User: The target is the bacterial crossover junction endodeoxyribonuclease RuvC.

Target sequence: MRVLAFDPGFERLGIAIVEKVGGKEVLLHSECVRTSAKLTFPQRLAELGVAVQATIDAWQPGCVAVESVFFEKNAKTAMDVAAVRGMLLYIASSVGLPAHEYTPLQVKVAITGYGKSDKAAIAAMIPRLVTIPEKKRLDDEMDAIAVGLTCLASNKFI

Starting minibinder: DDLFEDLIALVEEKKKEFIREAEYHKENGDDDYDGYSEEEIRYSYEILIYRIQKLKEDKDYEKLEAYYEFKKKIIKEQ

Predicted starting complex, target first:
């Protein structure tokens, strides 16, 4: 099964493609998509959508995994993230891809075995849990990779 | 050979600890506590236990050790 995973941010959209190959989790692709702050909100959203569609076309995933919006105190940021999530769900549905959502707790537990883990702990565990291309530097897309691995681990529950 | 059993025991212990903390904060009127419900905690750990069982079935001892080493590190830091 090949998963297209997202860490939904408006300023930075994390994208990862992970797959289980021969019983092993493999990172096929990851990136962080940013858009120009000089563009209008609809134009920035459209650019994110183009990048998402191009990723679907290039990798042909079998499903989509998105982290749930959880405990966002900034109302504008929460609205921006909700718009990105809505776009992601729309695109997935429009091309017939099932979409799955995961809470931060589910991700932390699946990746580290401990529900109170911080981002550093998640980042430390990821190289132990997935085969990463030798020259790939992981940066802002760590959370998207974590969401994708959580989806792969949850196969029985989806 | 007992790595799987030790890991499961540690996972169950941390699950119970997490649930106990959530119950403590709820019972003591911690209005600022926005933690997870017992149901959400249990569900998250069911996914993990299933993953660990699959790792054992697949004989992926490297990943089992990764989880075990991380859990040992967390215990020492507490």
């Amino acid at each position: 099964m090949r998963v297209l995973a997202f860490d939904p941010g408006f300023e930075r959209l994390g994208i990862a493609i992970v797959e289980k190959v021969g019983g092993k989790e493999v990172l096929l692709h990851s990136e962080c998509v940013r858009t120009s702050a000089k563009l209008t909100f609809p134009q920035r959203l459209a650019e994110l959508g183009v990048a998402v569609q191009a990723t679907i076309d290039a990798w042909q995933p079998g499903c989509v995994a998105v982290e749930s919006v959880f405990f966002e105190k900034n109302a504008k940021t929460a609205m921006d993230v909700a718009a990105v999530r809505g776009m992601l769900l729309y695109i997935a549905s429009s091309v017939g891809l099932p979409a799955h959502e995961y809470t931060p707790l589910q991700v932390k537990v699946a990746i580290t075995g401990y529900g109170k883990s911080d981002k550093a702990a998640i980042a430390a565990m990821i190289p132990r849990l997935v085969t990463i291309p030798e020259k790939k530097r992981l940066d802002d897309e760590m959370d998207a990779i974590a969401v994708g691995l959580t989806c792969l681990a949850s196969n029985k529950f989806i | 050979d007992d790595l799987f059993e030790d890991l499961i025991a540690l996972v169950e212990e941390k699950k119970k600890e997490f649930i106990r903390e959530a119950e403590y904060h709820k019972e003591n009127g911690d209005d600022d506590y926005d933690g997870y419900s017992e149901e959400e905690i249990r569900y998250s750990y069911e996914i993990l236990i299933y993953r660990i069982q699959k790792l054992k079935e697949d004989k992926d001892y490297e990943k089992l050790e990764a989880y075990y080493e991380f859990k040992k590190k967390i215990i020492k830091e507490q």

Expert: All structures and binding outcomes here are a model's in silico predictions, not measurements.

User: What do D34W and A66H do to the starting template?

Expert: Together they are expected to hurt. In a binder loop, Asp34 rests against target Phe71, whereas Trp34 leaves it and only grazes target Phe70. On helix 3, His66 lies against target Arg128, as alanine does. Neither larger side chain seems to find much extra surface to cover.

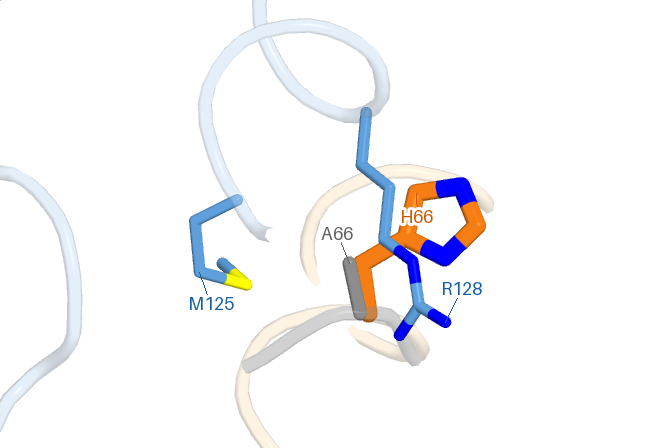
A66H is shown near target Met125 and Arg128, with the old side chain gray, the new one orange and target residues blue. Dashes in these pictures mark polar contacts in a single prediction; some don't hold up in repeat predictions, and the text doesn't count them.

User: What about E21Q with E40S?

Expert: This pair is also expected to hurt. Glu21, on binder helix 1, forms a salt bridge with target Lys116, while neutral glutamine has no lasting contact. Position 40, on helix 2, only brushes target Leu105 before and after, so the lost charge pair is the likelier cause.

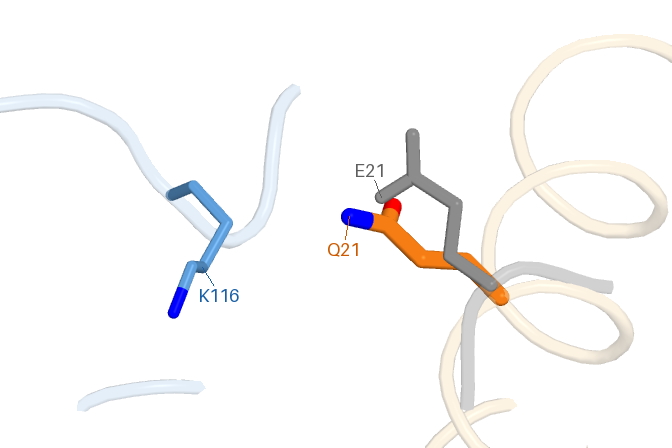
E21Q is shown with target Lys116.

User: And K14R with A66R?

Expert: They are expected to hurt badly, and the model cannot place the binder reliably. In the template, binder Lys14 skims target Tyr114 and binder Ala66 sits against target Arg128. An arginine at 66 could crowd and repel that positive neighbor, though the edits are not separated.

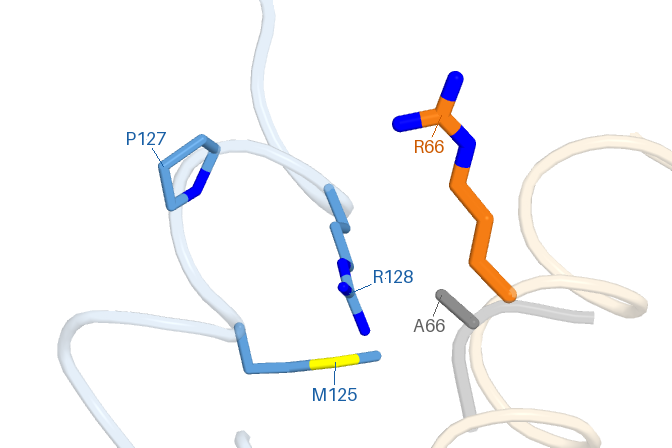
A66R is shown with target Met125, Pro127 and Arg128.

User: How does a design with I41V and Y50F fare?

Expert: It is expected to hurt binding. Both edits lie on helix 2, where position 41 hardly reaches target Leu105 either way. Binder Tyr50 lies against target Lys156 and Phe157, but phenylalanine keeps only Lys156. Removing the hydroxyl may change how the ring settles.

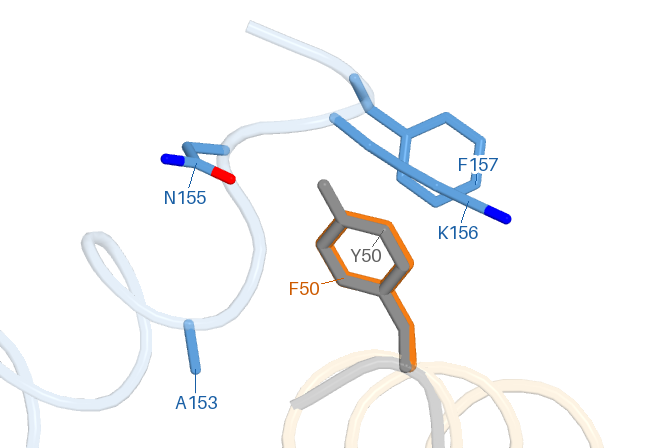
Y50F is shown with target Ala153, Asn155, Lys156 and Phe157.

User: What happens with Y45S and F70S?

Expert: These are expected to hurt a great deal, leaving no dependable bound structure. Binder Tyr45 covers target Val109 and hydrogen bonds to the backbone of target Gly115. Binder Phe70, on helix 3, nestles against target Thr112, Ala121 and Met125. Small, polar serines probably leave both patches uncovered.

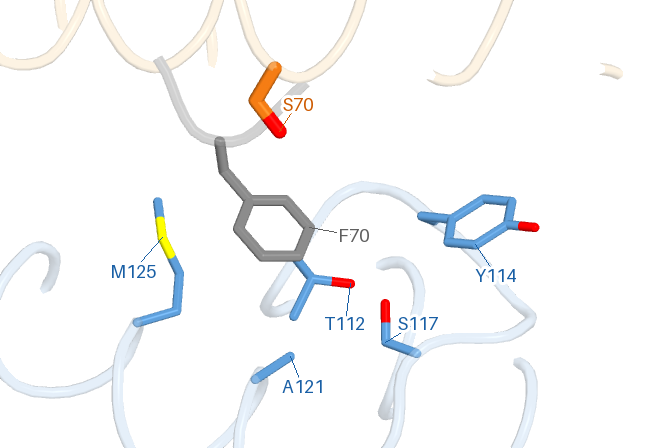
F70S is shown with target Thr112, Tyr114, Ser117, Ala121 and Met125.

User: What about E46R and R51H?

Expert: Expect this helix 2 pair to hurt. Binder Arg51 forms a salt bridge with target Glu25 and touches target Ala153; histidine, shorter and mostly neutral, keeps only Ala153. Target Phe157 also loses its contacts with binder positions 46 and 43. Either loss could matter.

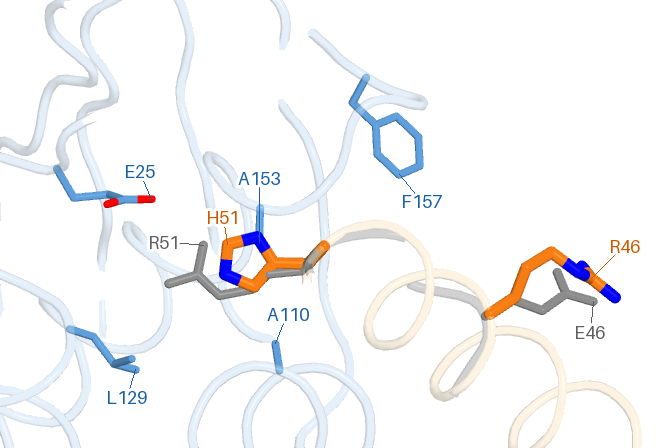
R51H and E46R are shown with target Glu25, Ala110, Leu129, Ala153 and Phe157.

User: And E40M with S44Q?

Expert: The design is expected to hurt severely, and its placement becomes uncertain. Binder Glu40 is peripheral in this template, but binder Ser44 tucks against target Leu105, Gln106 and Val109. A spot where serine reaches all three may have no room for glutamine.

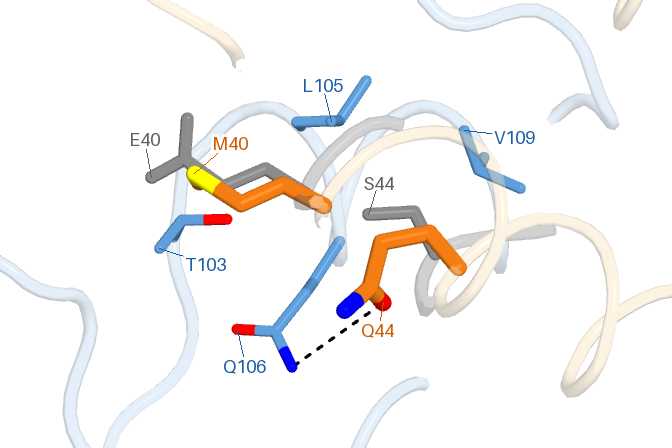
S44Q and E40M are shown with target Thr103, Leu105, Gln106 and Val109.

User: What if E21Q is paired with Y67I?

Expert: That is expected to hurt greatly, with no trustworthy complex emerging. Binder Tyr67, on helix 3, hydrogen bonds to the backbone of target Ala110 and lies against target Thr112, Met125 and Leu129. Isoleucine has neither its reach nor its hydroxyl. The earlier design containing E21Q suffers less, which points toward Y67I without isolating it.

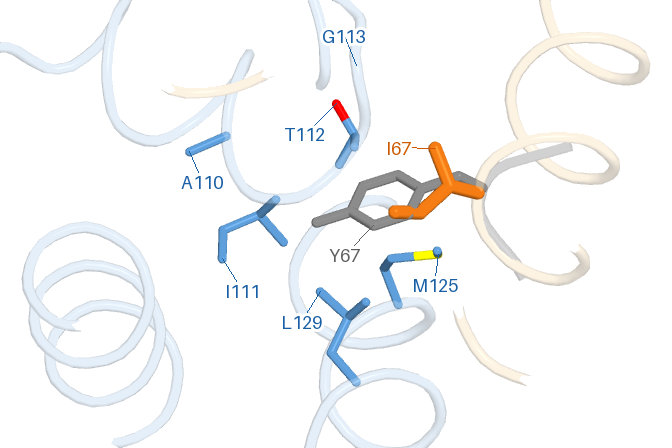
Y67I is shown with target Ala110, Ile111, Thr112, Gly113, Met125 and Leu129.

User: What do F18L and F70M do?

Expert: They are expected to help, and this design becomes the template. On helix 1, binder Phe18 touches target Leu105, Gly115 and Lys116, while leucine keeps only Lys116. Binder Met70 retains target Thr112, Ala121 and Met125, and binder Tyr45 gains a hydrogen bond to the backbone of target Gly113. Flexible methionine may fit more comfortably than a rigid ring, but the credit belongs to the pair.

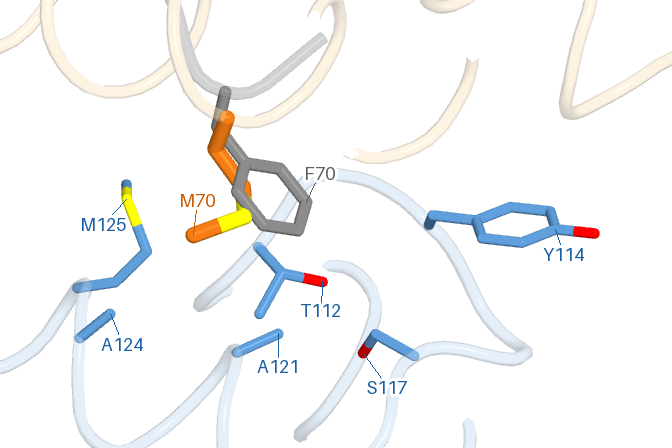
F70M is shown with target Thr112, Tyr114, Ser117, Ala121, Ala124 and Met125.

User: What about Y45V and K71Y?

Expert: Relative to the new template, they are expected to hurt. Binder Val45 scarcely reaches target Val109 and cannot make tyrosine's hydrogen bonds to the backbone of target Gly113 and Gly115. On helix 3, binder Tyr71 preserves lysine's contact and backbone hydrogen bond with target Gly113, so position 45 is the more plausible culprit.

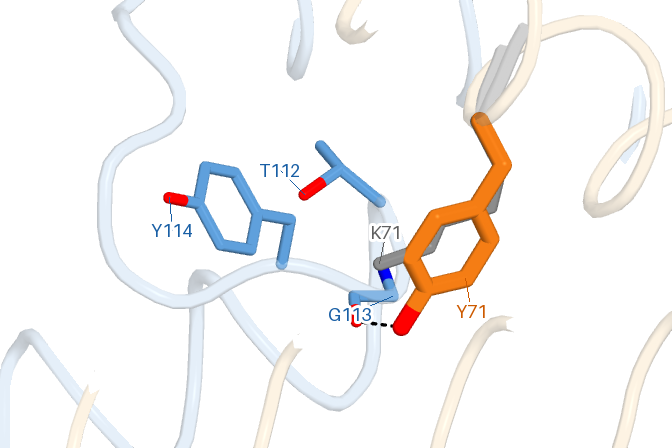
K71Y is shown with target Thr112, Gly113 and Tyr114.

User: And E40S with D60T?

Expert: These are expected to hurt substantially. Asp60, in a binder loop, forms a salt bridge with target Lys24, whereas threonine makes no stable contact. Position 40 still just grazes target Leu105, and binder Tyr36 slips off target Phe70. The lost charge pair may contribute, but the contacts do not fully explain so large a drop.

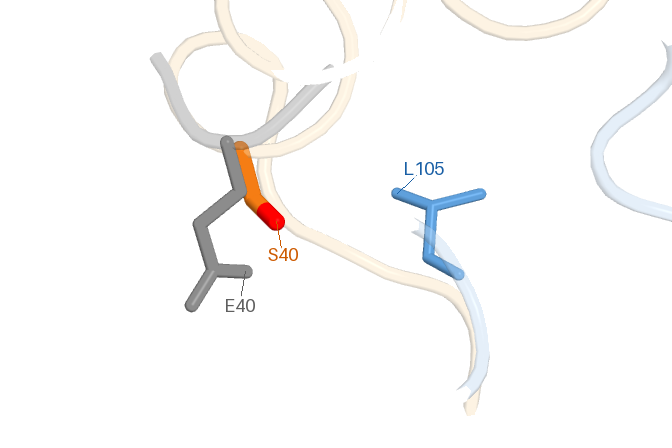
E40S is shown with target Leu105.

User: How do L18M and K71V fare?

Expert: This pair is expected to help, and both edits join the template. Binder position 18 shifts from target Lys116 to Gly115. Binder Val71 stays against target Gly113 but gives up lysine's hydrogen bond. Binder Tyr67 gains target Ile111 and Gly113, and binder Tyr50 meets target Asn155. Meanwhile, binder Tyr45 loses its bond to Gly113, and binder Glu46 and Ile47 leave target Phe157. A closer seating of helix 3 may outweigh those losses.

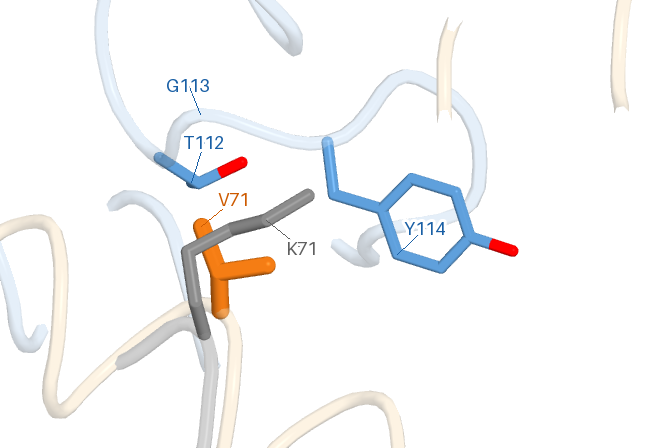
K71V is shown with target Thr112, Gly113 and Tyr114.

User: What happens with Y50V and R51P?

Expert: They are expected to hurt heavily, and the model finds no convincing binding arrangement. Valine may be too short to replace binder Tyr50 against target Asn155. Proline removes the charge that pairs binder Arg51 with target Glu25, and it probably distorts helix 2 because it lacks a backbone amide hydrogen.

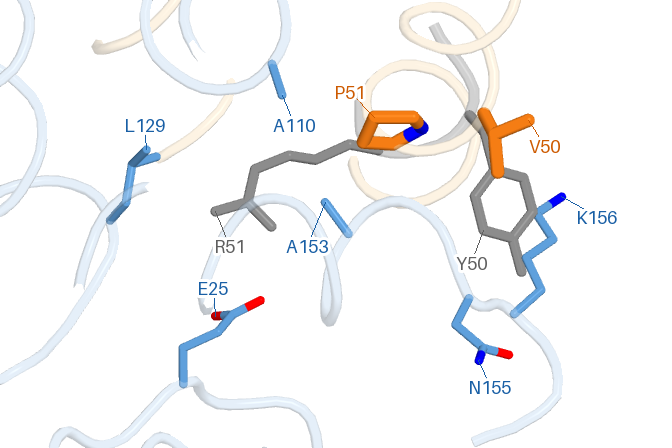
R51P and Y50V are shown with target Glu25, Ala110, Leu129, Ala153, Asn155 and Lys156.

User: What about G35V and I74L?

Expert: They are expected to make little difference, so the template stays. Binder loop position 35 has no persistent target contact either way. On helix 3, Leu74 keeps isoleucine's contacts with target Tyr114 and Ser117 and adds Ala121, while binder Met18 reaches target Leu105. Extra contacts need not improve a prediction.

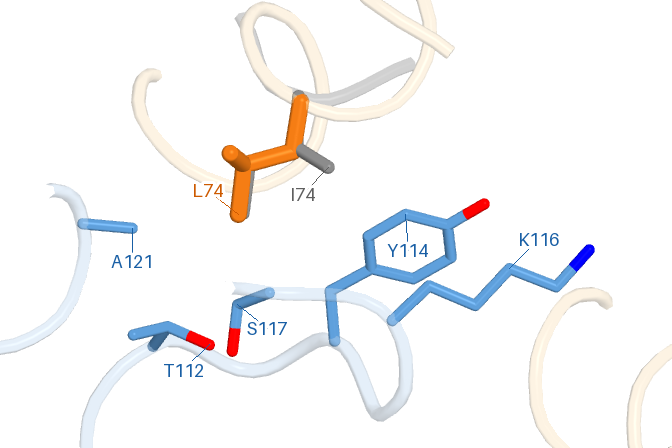
I74L is shown with target Thr112, Tyr114, Lys116, Ser117 and Ala121.

User: And Y50L with I74A?

Expert: Together these are expected to hurt. Binder Leu50 loses tyrosine's contact with target Asn155, and binder Ala74 keeps target Tyr114 but not Ser117. Binder Glu40, which in this template hydrogen bonds to target Thr103 and touches target Leu105, lets go of both. The smaller side chains may simply fall short of their partners.

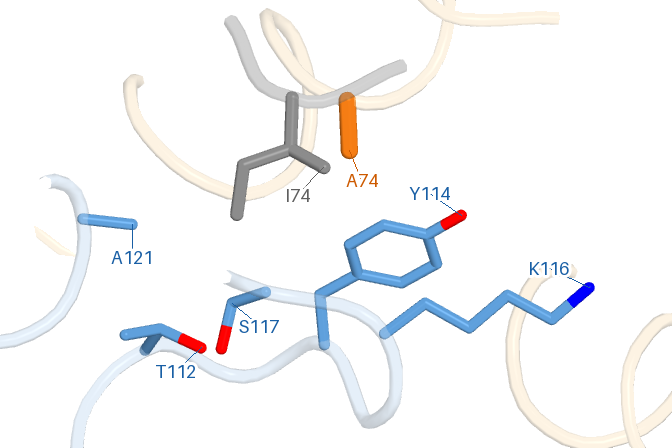
I74A is shown with target Thr112, Tyr114, Lys116, Ser117 and Ala121.

User: What do E40F and E69H do?

Expert: The combination is expected to hurt. Binder Phe40 covers target Thr103, Leu105 and Gln106 but cannot make glutamate's hydrogen bond to Thr103. On helix 3, His69 loses glutamate's salt bridge with target Arg128, and several helix 2 contacts shift. The ring's added surface apparently does not repay the polar interactions lost.

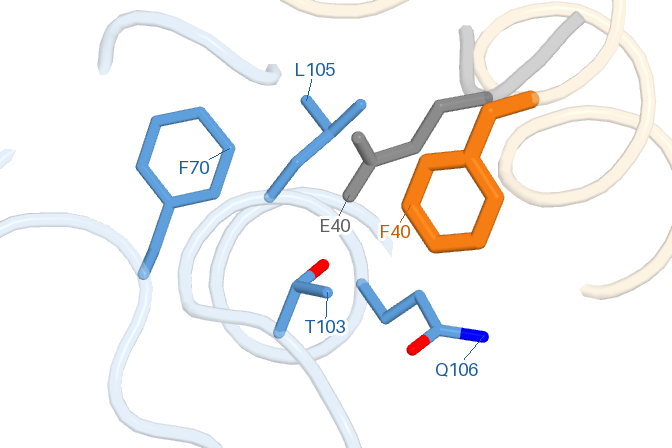
E40F is shown with target Phe70, Thr103, Leu105 and Gln106.

User: What about L48I and M70E?

Expert: They are expected to hurt. On helix 2, Ile48 keeps leucine's contacts with target Val109 and Gly113 and adds Ala110. Binder Glu70 stays against target Ala121 and Met125 but loses Thr112, and binder Glu40 again leaves target Thr103 and Leu105. Placing a charge on the largely nonpolar patch under position 70 is a plausible cost.

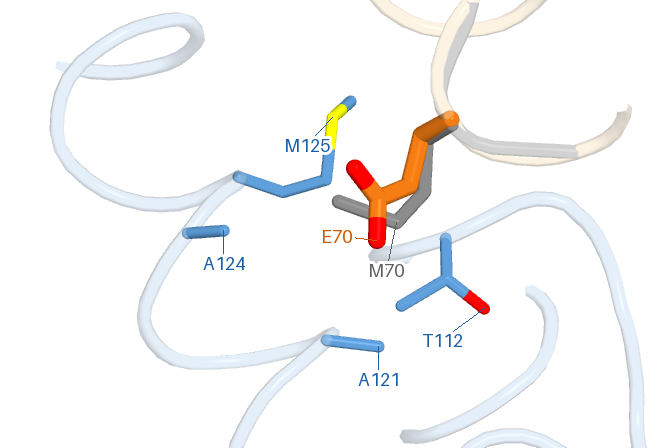
M70E is shown with target Thr112, Ala121, Ala124 and Met125.

User: Which design comes out best overall?

Expert: It is the template carrying F18M, F70M and K71V relative to the start. It is predicted to bind far better than the starting design, and its modelled interface is confident.

Final sequence: DDLFEDLIALVEEKKKEMIREAEYHKENGDDDYDGYSEEEIRYSYEILIYRIQKLKEDKDYEKLEAYYEMVKKIIKEQ

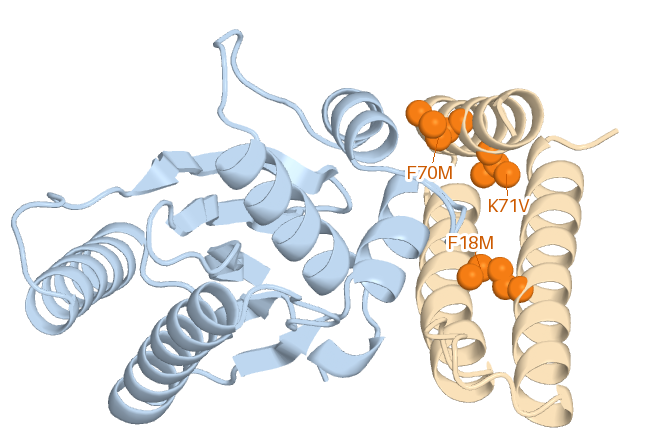
The final complex is shown with the target pale blue, the binder pale orange and side chains that differ from the start as orange spheres.

User: So what does this target want from a binder?

Expert: The predictions favor binder helices 2 and 3 lying across the target stretch from Leu105 to Gly115 and the helix bearing Met125. Since the edits come in pairs, individual preferences remain inferences.

On the binder, they favor tyrosines at 45 and 67, which combine broad contact with hydrogen bonds to the target backbone, and tyrosine at 50. Position 44 appears to need a small side chain, and alanine suits 66. Nonpolar residues fill out the interface: methionine at 18 and 70, isoleucine at 47, leucine at 48, valine at 71, and isoleucine or leucine at 74.

Around this core, the predictions favor complementary charges, pairing binder Glu21, Arg51 and Glu69 with target Lys116, Glu25 and Arg128, respectively. Binder Glu40 adds a hydrogen bond to target Thr103. Asp60 also seems worth keeping, although its salt bridge is not seen in the final model.

They disfavor shrinking those tyrosines, enlarging 44 or 66, putting serine or glutamate at 70, removing the paired charges, and placing proline within helix 2.